# Antibody interface mutations against a GFA family protein

The starting design is an antibody Fv whose heavy chain (HC) and light chain (LC) cover neighbouring surfaces of a GFA family protein. All structures and binding outcomes here come from structure prediction, not experiment.

Target: MTTGTAGAQAPGKHEGAFPCGGCLCSGVRWRVRGALADVVACHCGQCHKTSGHFAAMTHAPLARFDLVEQASLAWYRSSPTVSRGFCRTCGGNLFWREDGADSIYITAGSIDGPSGLTTVAHIFCDVKGDYYDLPTDMPLYPEDL

Starting design: VH: EVQLVQSGAEVKKPGESLKISCKGSGYDFTLYYIHWVRQAPGQRLEWMGSILPRSGRTAYNQKFKDRFVFSLDTSVSTAYLQISSLKAEDTAVYYCARSKKGSLAYWGQGTTVTVSS VL: DIQMTQSPSSVSASVGDRVTITCSASQGILNYLNWYQQKPGKAPKLLIYHASTLQSGVPSRFSGSGSGTDFTLTISSLQPEDFATYYCQYNDQGIGTFGGGTKLEIK

Folding the sequences together gives this model.
Amino acid sequence: MTTGTAGAQAPGKHEGAFPCGGCLCSGVRWRVRGALADVVACHCGQCHKTSGHFAAMTHAPLARFDLVEQASLAWYRSSPTVSRGFCRTCGGNLFWREDGADSIYITAGSIDGPSGLTTVAHIFCDVKGDYYDLPTDMPLYPEDL
Amino acid sequence: EVQLVQSGAEVKKPGESLKISCKGSGYDFTLYYIHWVRQAPGQRLEWMGSILPRSGRTAYNQKFKDRFVFSLDTSVSTAYLQISSLKAEDTAVYYCARSKKGSLAYWGQGTTVTVSS
Amino acid sequence: DIQMTQSPSSVSASVGDRVTITCSASQGILNYLNWYQQKPGKAPKLLIYHASTLQSGVPSRFSGSGSGTDFTLTISSLQPEDFATYYCQYNDQGIGTFGGGTKLEIK
Repeated sequence: MTTGTAGAQAPGKHEGAFPCGGCLCSGVRWRVRGALADVVACHCGQCHKTSGHFAAMTHAPLARFDLVEQASLAWYRSSPTVSRGFCRTCGGNLFWREDGADSIYITAGSIDGPSGLTTVAHIFCDVKGDYYDLPTDMPLYPEDL
Repeated sequence: EVQLVQSGAEVKKPGESLKISCKGSGYDFTLYYIHWVRQAPGQRLEWMGSILPRSGRTAYNQKFKDRFVFSLDTSVSTAYLQISSLKAEDTAVYYCARSKKGSLAYWGQGTTVTVSS
Repeated sequence: DIQMTQSPSSVSASVGDRVTITCSASQGILNYLNWYQQKPGKAPKLLIYHASTLQSGVPSRFSGSGSGTDFTLTISSLQPEDFATYYCQYNDQGIGTFGGGTKLEIK
């Protein structure tokens, strides 16, 4: 039994069906060999600027993460320890990664098809944009988890 | 009504250890970073690092990653700064502060530490 | 690491003067810049957060401006109680780096 499995989505009973996704133009394509974590929505200023709203992120261990296509992948160092991956061709926002971490964060909107995931929390809510409201029926954190 | 109350002044000898407490009240202690800030006599404020009580996640200024340890006891809403192998240059006032909207709106009163032979 | 460079390190001024203090970040920090006032023997007091938002209870003679890398604190008409040390601070996601401080002294 896999109780305590991190992701909300595991590979289905179909053999070889792993979560995958990419940017709009397919110049960046990714695959995860296994489940993705449930989604956390980050409202911090960097996520606001890079995503044009907030960043809804899943994540997976780096050991199970594959870049299937990366021809247009670019990285921006947004802080001393954090890099953000995007498609230089179509502008798609894709990845967030902290130096030395064993996992990578992936924008939930880049997932192909139905994800089976749920948004389980909103973070950095005390600095969110002023033009939208937050749901009232789930965990809202003023700062990080 | 948010308050941070720190433990009292300490006088120590070089080589000893100490542990400063910072008790938070008037809010959910687990939701906000606690920052530690040092100020040696007549000197500038130095950011030492932070801890998030919910997860225990820490960040340290590289200058303070050796002998300085942040810890928590969330059952009593208290953060701790432990300093080992004290040196004369550790003589300073140590503050805890709580963040709010990306700023340090709430400060403890400071704990004066004197290290002398 | 983000470095915060604050200038001047000290300034002498008279009551009624306009005083300007600057702070530069080594890279873009959006508006994640705060200003604090500290009097001798006291904990720092938040004056301005998010570069330009005045903290509740702070007199309107204090103002902040700037974004990105360059920020300014202005005291429009200096009062006797404003003689103190002022600090800028970058604060984001658990990081809270201070500038070197500006000591404001009575002339």

Numbering is sequential along each chain. Antibody residues are marked HC or LC, and unmarked residues are the target's.

The HC gathers around the target's C-terminal tail, Y141 to L145, while HC K101 meets D126. The LC rests against the helical residues G45, Q46 and K49 and the loop residues C44, P80 and F124. Each step mutates the best design so far, the incumbent, and is compared with it.

## 1. HC K100Q

HC K100Q leaves predicted binding about the same. This CDR-H3 lysine only grazes D126 and E143, as does glutamine, so its charge seems to contribute little despite the nearby acids. The starting design remains the incumbent.

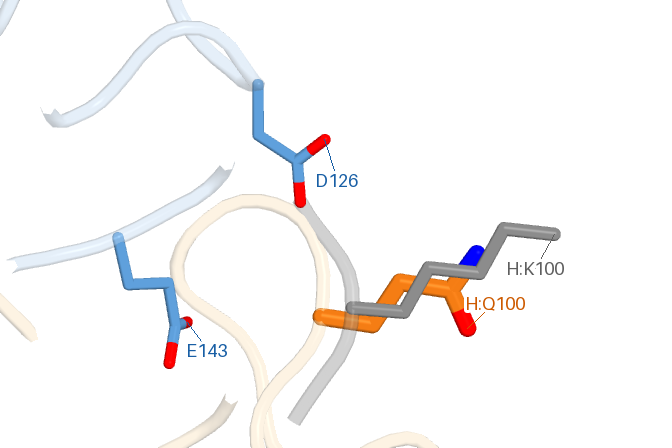
HC K100Q near D126 and E143, with the old side chain gray, the new one orange and target residues blue. Dashes in these pictures mark polar contacts in a single prediction; the discussion ignores those that don't recur across predictions.

## 2. HC R54L

HC R54L is predicted to boost binding and is carried forward. In CDR-H2, arginine lies against Y141 and hydrogen-bonds to it. Leucine gives up that bond but touches both Y141 and L145. Nonpolar contact with this pair plausibly outweighs both the lost bond and the loss of HC R57's salt bridge to E98.

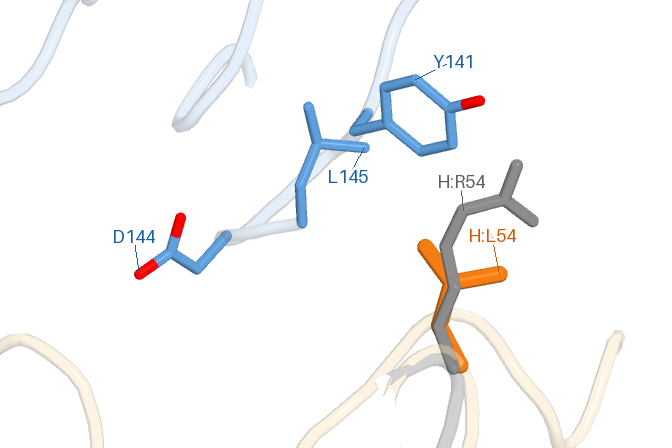
HC R54L with Y141, D144 and L145.

## 3. HC L31D

Predicted binding diminishes with HC L31D, and the incumbent stands. The CDR-H1 leucine covers Y141 and P142, whereas aspartate retains only P142. A short, charged side chain probably makes a poor partner for these rings, particularly on an acidic tail.

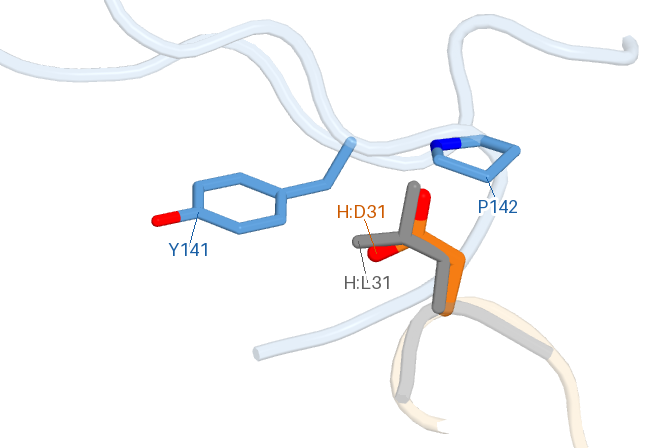
HC L31D with Y141 and P142.

## 4. LC Y32W

LC Y32W makes little difference to predicted binding and is not kept. The CDR-L1 tyrosine rests on G45 and hydrogen-bonds to its backbone. Tryptophan loses the bond but touches G45 and Q46, while HC Y33 loses contact with D144 and LC L30 with G45. A larger ring can apparently compensate for these losses.

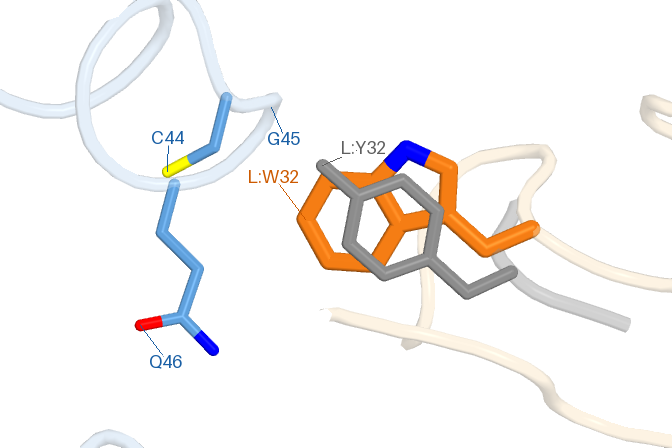
LC Y32W with C44, G45 and Q46.

## 5. HC Y33H and HC G102M

Together, HC Y33H and HC G102M are predicted to boost binding, giving a new incumbent. In CDR-H1, histidine keeps the backbone hydrogen bond to E143 and trades tyrosine's packing against E143 and D144 for a further hydrogen bond to E143.

In CDR-H3, glycine hardly reaches V127, whereas methionine contacts C44, F124 and V127, a nonpolar patch suited to its flexible chain. LC Q27 also gains a hydrogen bond to the R77 backbone. Either mutation could account for the gain.

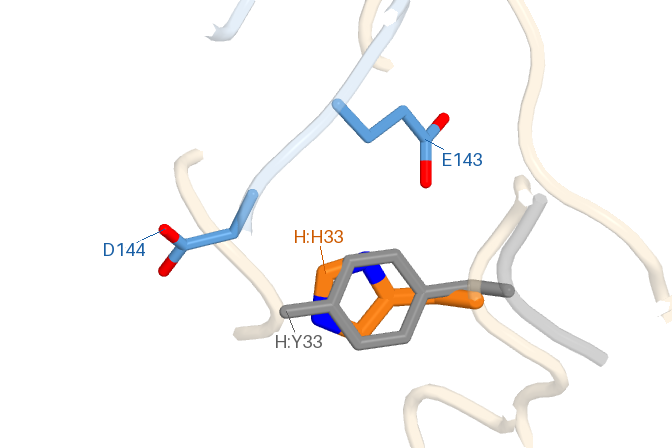
HC Y33H with E143 and D144.

## 6. LC L30N and LC Q93T

The pair LC L30N and LC Q93T is predicted to boost binding, and both enter the incumbent. In CDR-L1, leucine's contact with G45, Q46 and K49 dwindles to asparagine's light touch on G45 and Q46. In CDR-L3, threonine meets C44 as well as F124, where the incumbent's glutamine meets only F124.

LC Y32 gains contact with V127, and LC Q27 loses its bond to R77. Closer nonpolar packing may offset the retreat from the helix, but neither mutation is isolated.

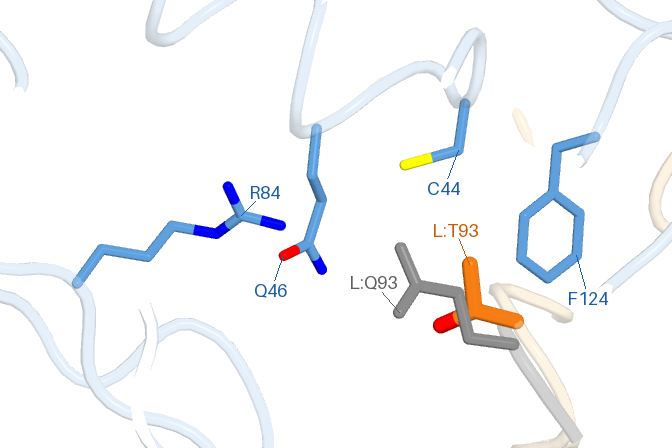
LC Q93T with C44, Q46, R84 and F124.

## 7. LC Y32A

LC Y32A is predicted to diminish binding and is dropped. Tyrosine bonds to the G45 backbone and lies against G45 and V127, while alanine makes no lasting contact. LC N30 picks up K49, apparently too little to replace the ring.

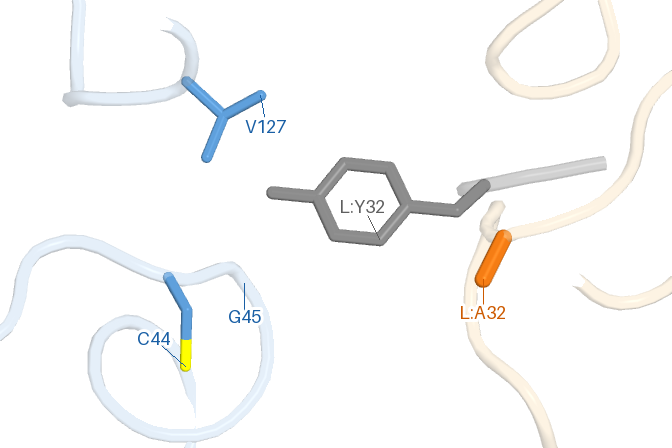
LC Y32A with C44, G45 and V127.

## 8. HC Y32M and HC R57Q

Combining HC Y32M with HC R57Q sharply diminishes predicted binding, so the incumbent stays. Beforehand, HC Y32 in CDR-H1 lies against P142 and E143, and HC R57 in CDR-H2 touches T2 and forms a salt bridge with E98. The variant cannot be placed reliably on the target, leaving its contacts unknown. Losing the ring, the charge or both could be responsible.

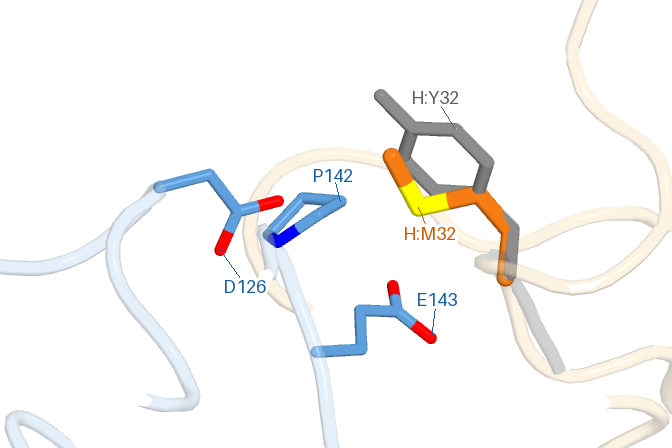
HC Y32M with D126, P142 and E143, the variant overlaid on the earlier design's pose.

## 9. LC N30I

With LC N30I, predicted binding gets a boost, and the variant becomes the incumbent. Asparagine only skims G45 and Q46, whereas isoleucine sits against G45, Q46 and K49. Its branched hydrocarbon probably suits the exposed glycine and the nonpolar stems of the two longer side chains.

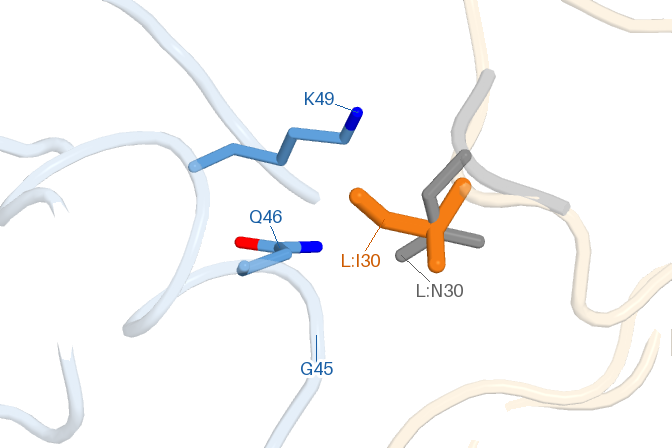
LC N30I with G45, Q46 and K49.

## 10. HC S103A and LC I30F

HC S103A with LC I30F is predicted to diminish binding greatly, and neither is kept. HC position 103, in CDR-H3, has no persistent target contact as serine or alanine. Phenylalanine keeps G45 and K49 but loses Q46.

Elsewhere, LC Y32 gains Q46, LC I2 replaces LC D1 against P80, HC M102 leaves V127, and HC S55 loses a hydrogen bond to the L145 backbone. The bulky ring may displace the interface, though an indirect effect of HC S103A remains possible.

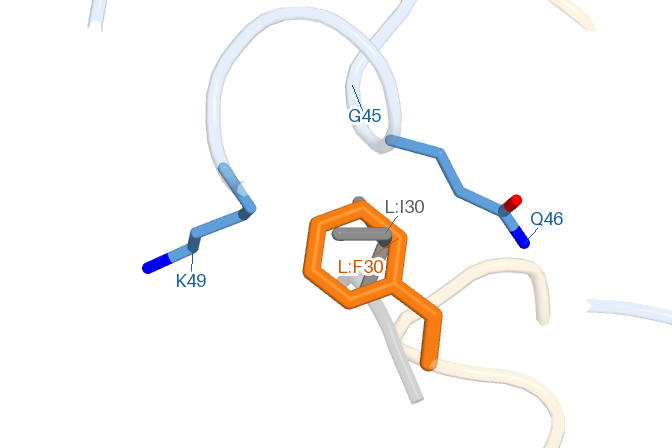
LC I30F with G45, Q46 and K49.

## 11. LC I30H

A large drop in predicted binding follows LC I30H, and isoleucine stays. Histidine holds only K49, losing G45 and Q46, and LC Y32 parts from V127. Polarity alone is an unlikely explanation, since an earlier incumbent carries asparagine here. A flat, rigid ring probably fits this helix poorly.

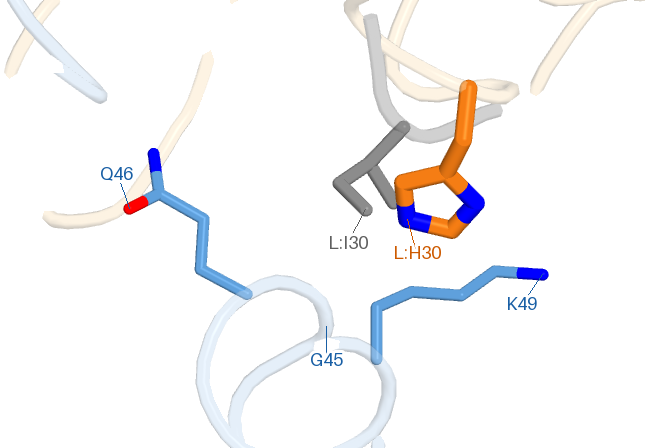
LC I30H with G45, Q46 and K49.

## 12. HC L52F

Predicted binding is essentially unchanged by HC L52F, so the incumbent keeps leucine. Both side chains contact D144 and L145 from CDR-H2, although HC S55 loses its bond to the L145 backbone in the variant. This site seems to accept extra bulk without benefiting from it.

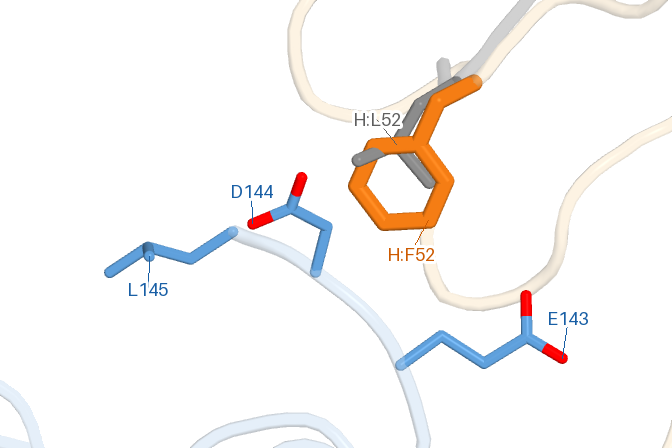
HC L52F with E143, D144 and L145.

## 13. HC H33Y and LC I30L

HC H33Y and LC I30L, which restore the starting residues, are predicted to diminish binding and are set aside. Tyrosine keeps the backbone bond to E143 but loses histidine's additional one, instead bonding to D144 and touching F124, E143 and D144. Leucine meets the same helical residues as isoleucine, while LC Y32 loses V127. The contacts do not clearly explain the decline or assign it to either mutation.

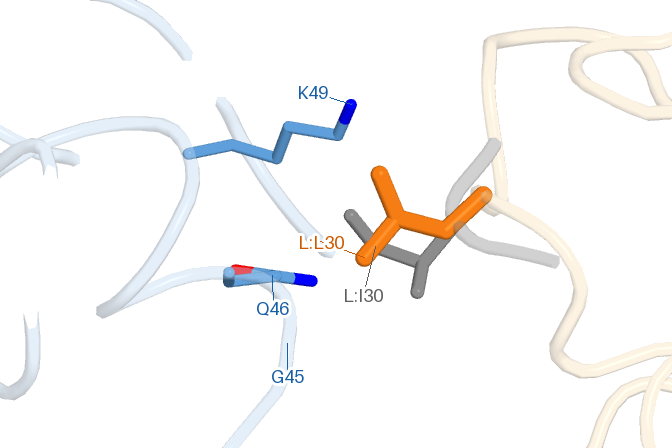
LC I30L with G45, Q46 and K49.

## 14. HC H33L and LC T93Y

Pairing HC H33L with LC T93Y diminishes predicted binding, leaving the incumbent in place. Leucine touches E143 and keeps the backbone bond, but its side chain cannot hydrogen-bond. Tyrosine preserves threonine's contacts with C44 and F124 and adds a hydrogen bond to R84. The cost may lie in the lost E143 bond or in the bulk added to CDR-L3.

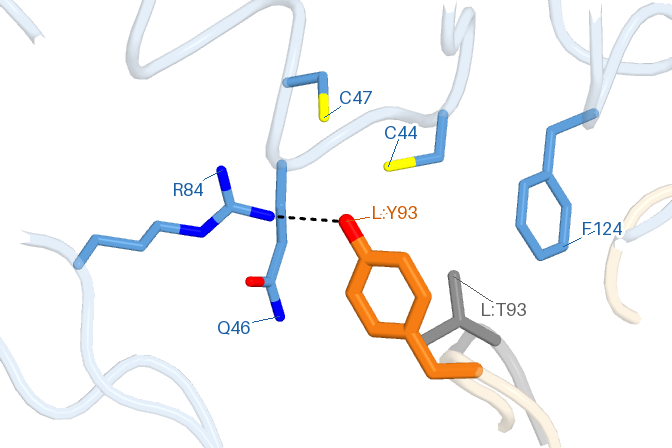
LC T93Y with C44, Q46, C47, R84 and F124.

## 15. LC Y32P

LC Y32P is predicted to diminish binding severely and is discarded. Tyrosine's contacts with G45 and V127 vanish, along with its hydrogen bond, although HC M102 gains C44. Alanine loses the same contacts at a smaller cost, which suggests that proline also distorts the CDR-L1 backbone.

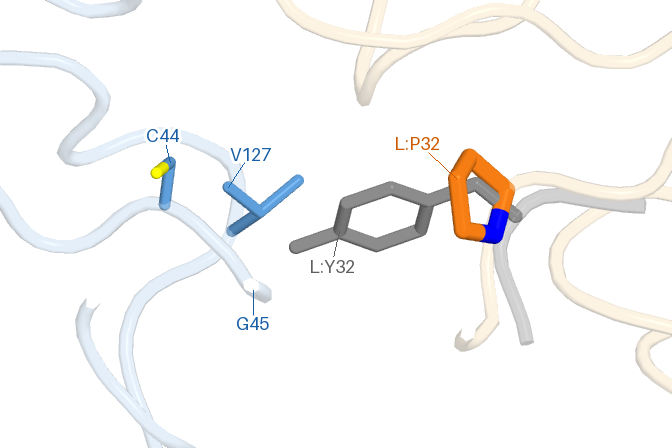
LC Y32P with C44, G45 and V127.

## 16. HC H33Q and LC G28L

Predicted binding diminishes under HC H33Q and LC G28L, and neither is adopted. Glutamine retains only the backbone bond to E143. In CDR-L1, glycine brushes Y76, but leucine finds no stable partner.

LC I95 gains S79 and P80, while HC L52 loses L145, HC M102 loses V127 and LC D1 loses P80. The missing E143 bond or reduced loop flexibility could each contribute.

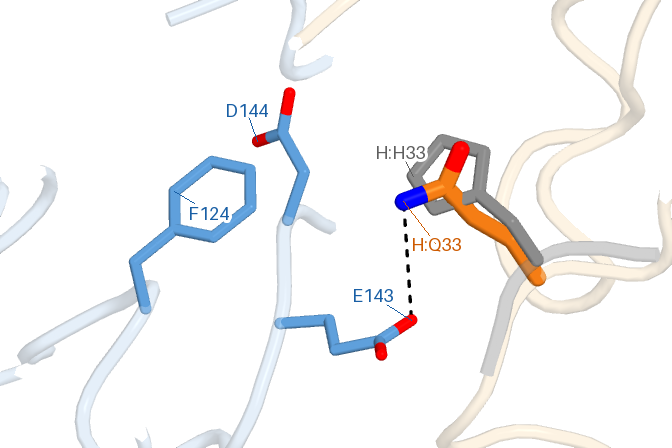
HC H33Q with F124, E143 and D144.

## The final design and what the target wants

The best design is the incumbent from step 9, carrying HC Y33H, HC R54L, HC G102M, LC L30I and LC Q93T. It is predicted to bind far better than the start, with a confidently modelled interface.

Final design: VH: EVQLVQSGAEVKKPGESLKISCKGSGYDFTLYHIHWVRQAPGQRLEWMGSILPLSGRTAYNQKFKDRFVFSLDTSVSTAYLQISSLKAEDTAVYYCARSKKMSLAYWGQGTTVTVSS VL: DIQMTQSPSSVSASVGDRVTITCSASQGIINYLNWYQQKPGKAPKLLIYHASTLQSGVPSRFSGSGSGTDFTLTISSLQPEDFATYYCQYNDTGIGTFGGGTKLEIK

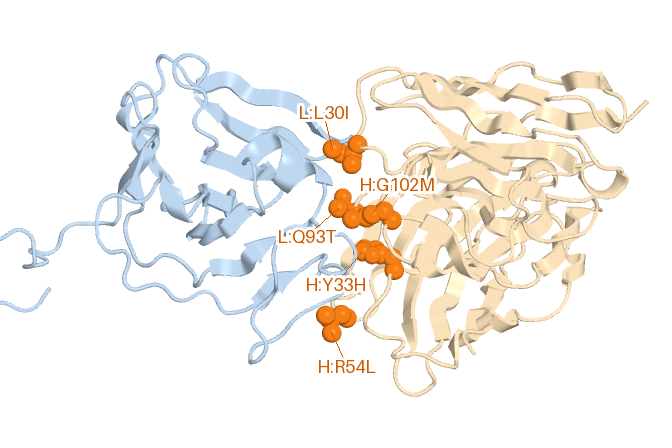
The final complex, with the target pale blue, the antibody pale orange and side chains that differ from the start shown as orange spheres.

Along the tail, the predictions favor nonpolar side chains at HC 31, 52 and 54, covering Y141, P142 and L145. They also favor hydrogen bonds to E143, supplied by HC H33 and HC S99. Methionine at HC 102 and threonine at LC 93 cover the patch formed by C44, F124 and V127. HC H33, HC M102 and LC T93 are supported only by paired mutations.

At the helix, the predictions favor isoleucine at LC 30 and an aromatic ring at LC 32, either tyrosine or tryptophan. They argue against rings at LC 30, alanine or proline at LC 32, and aspartate at HC 31. They also disfavor replacing HC Y32 and HC R57 together, residues that in the final model cover P142 and E143 and form a salt bridge with D144, respectively.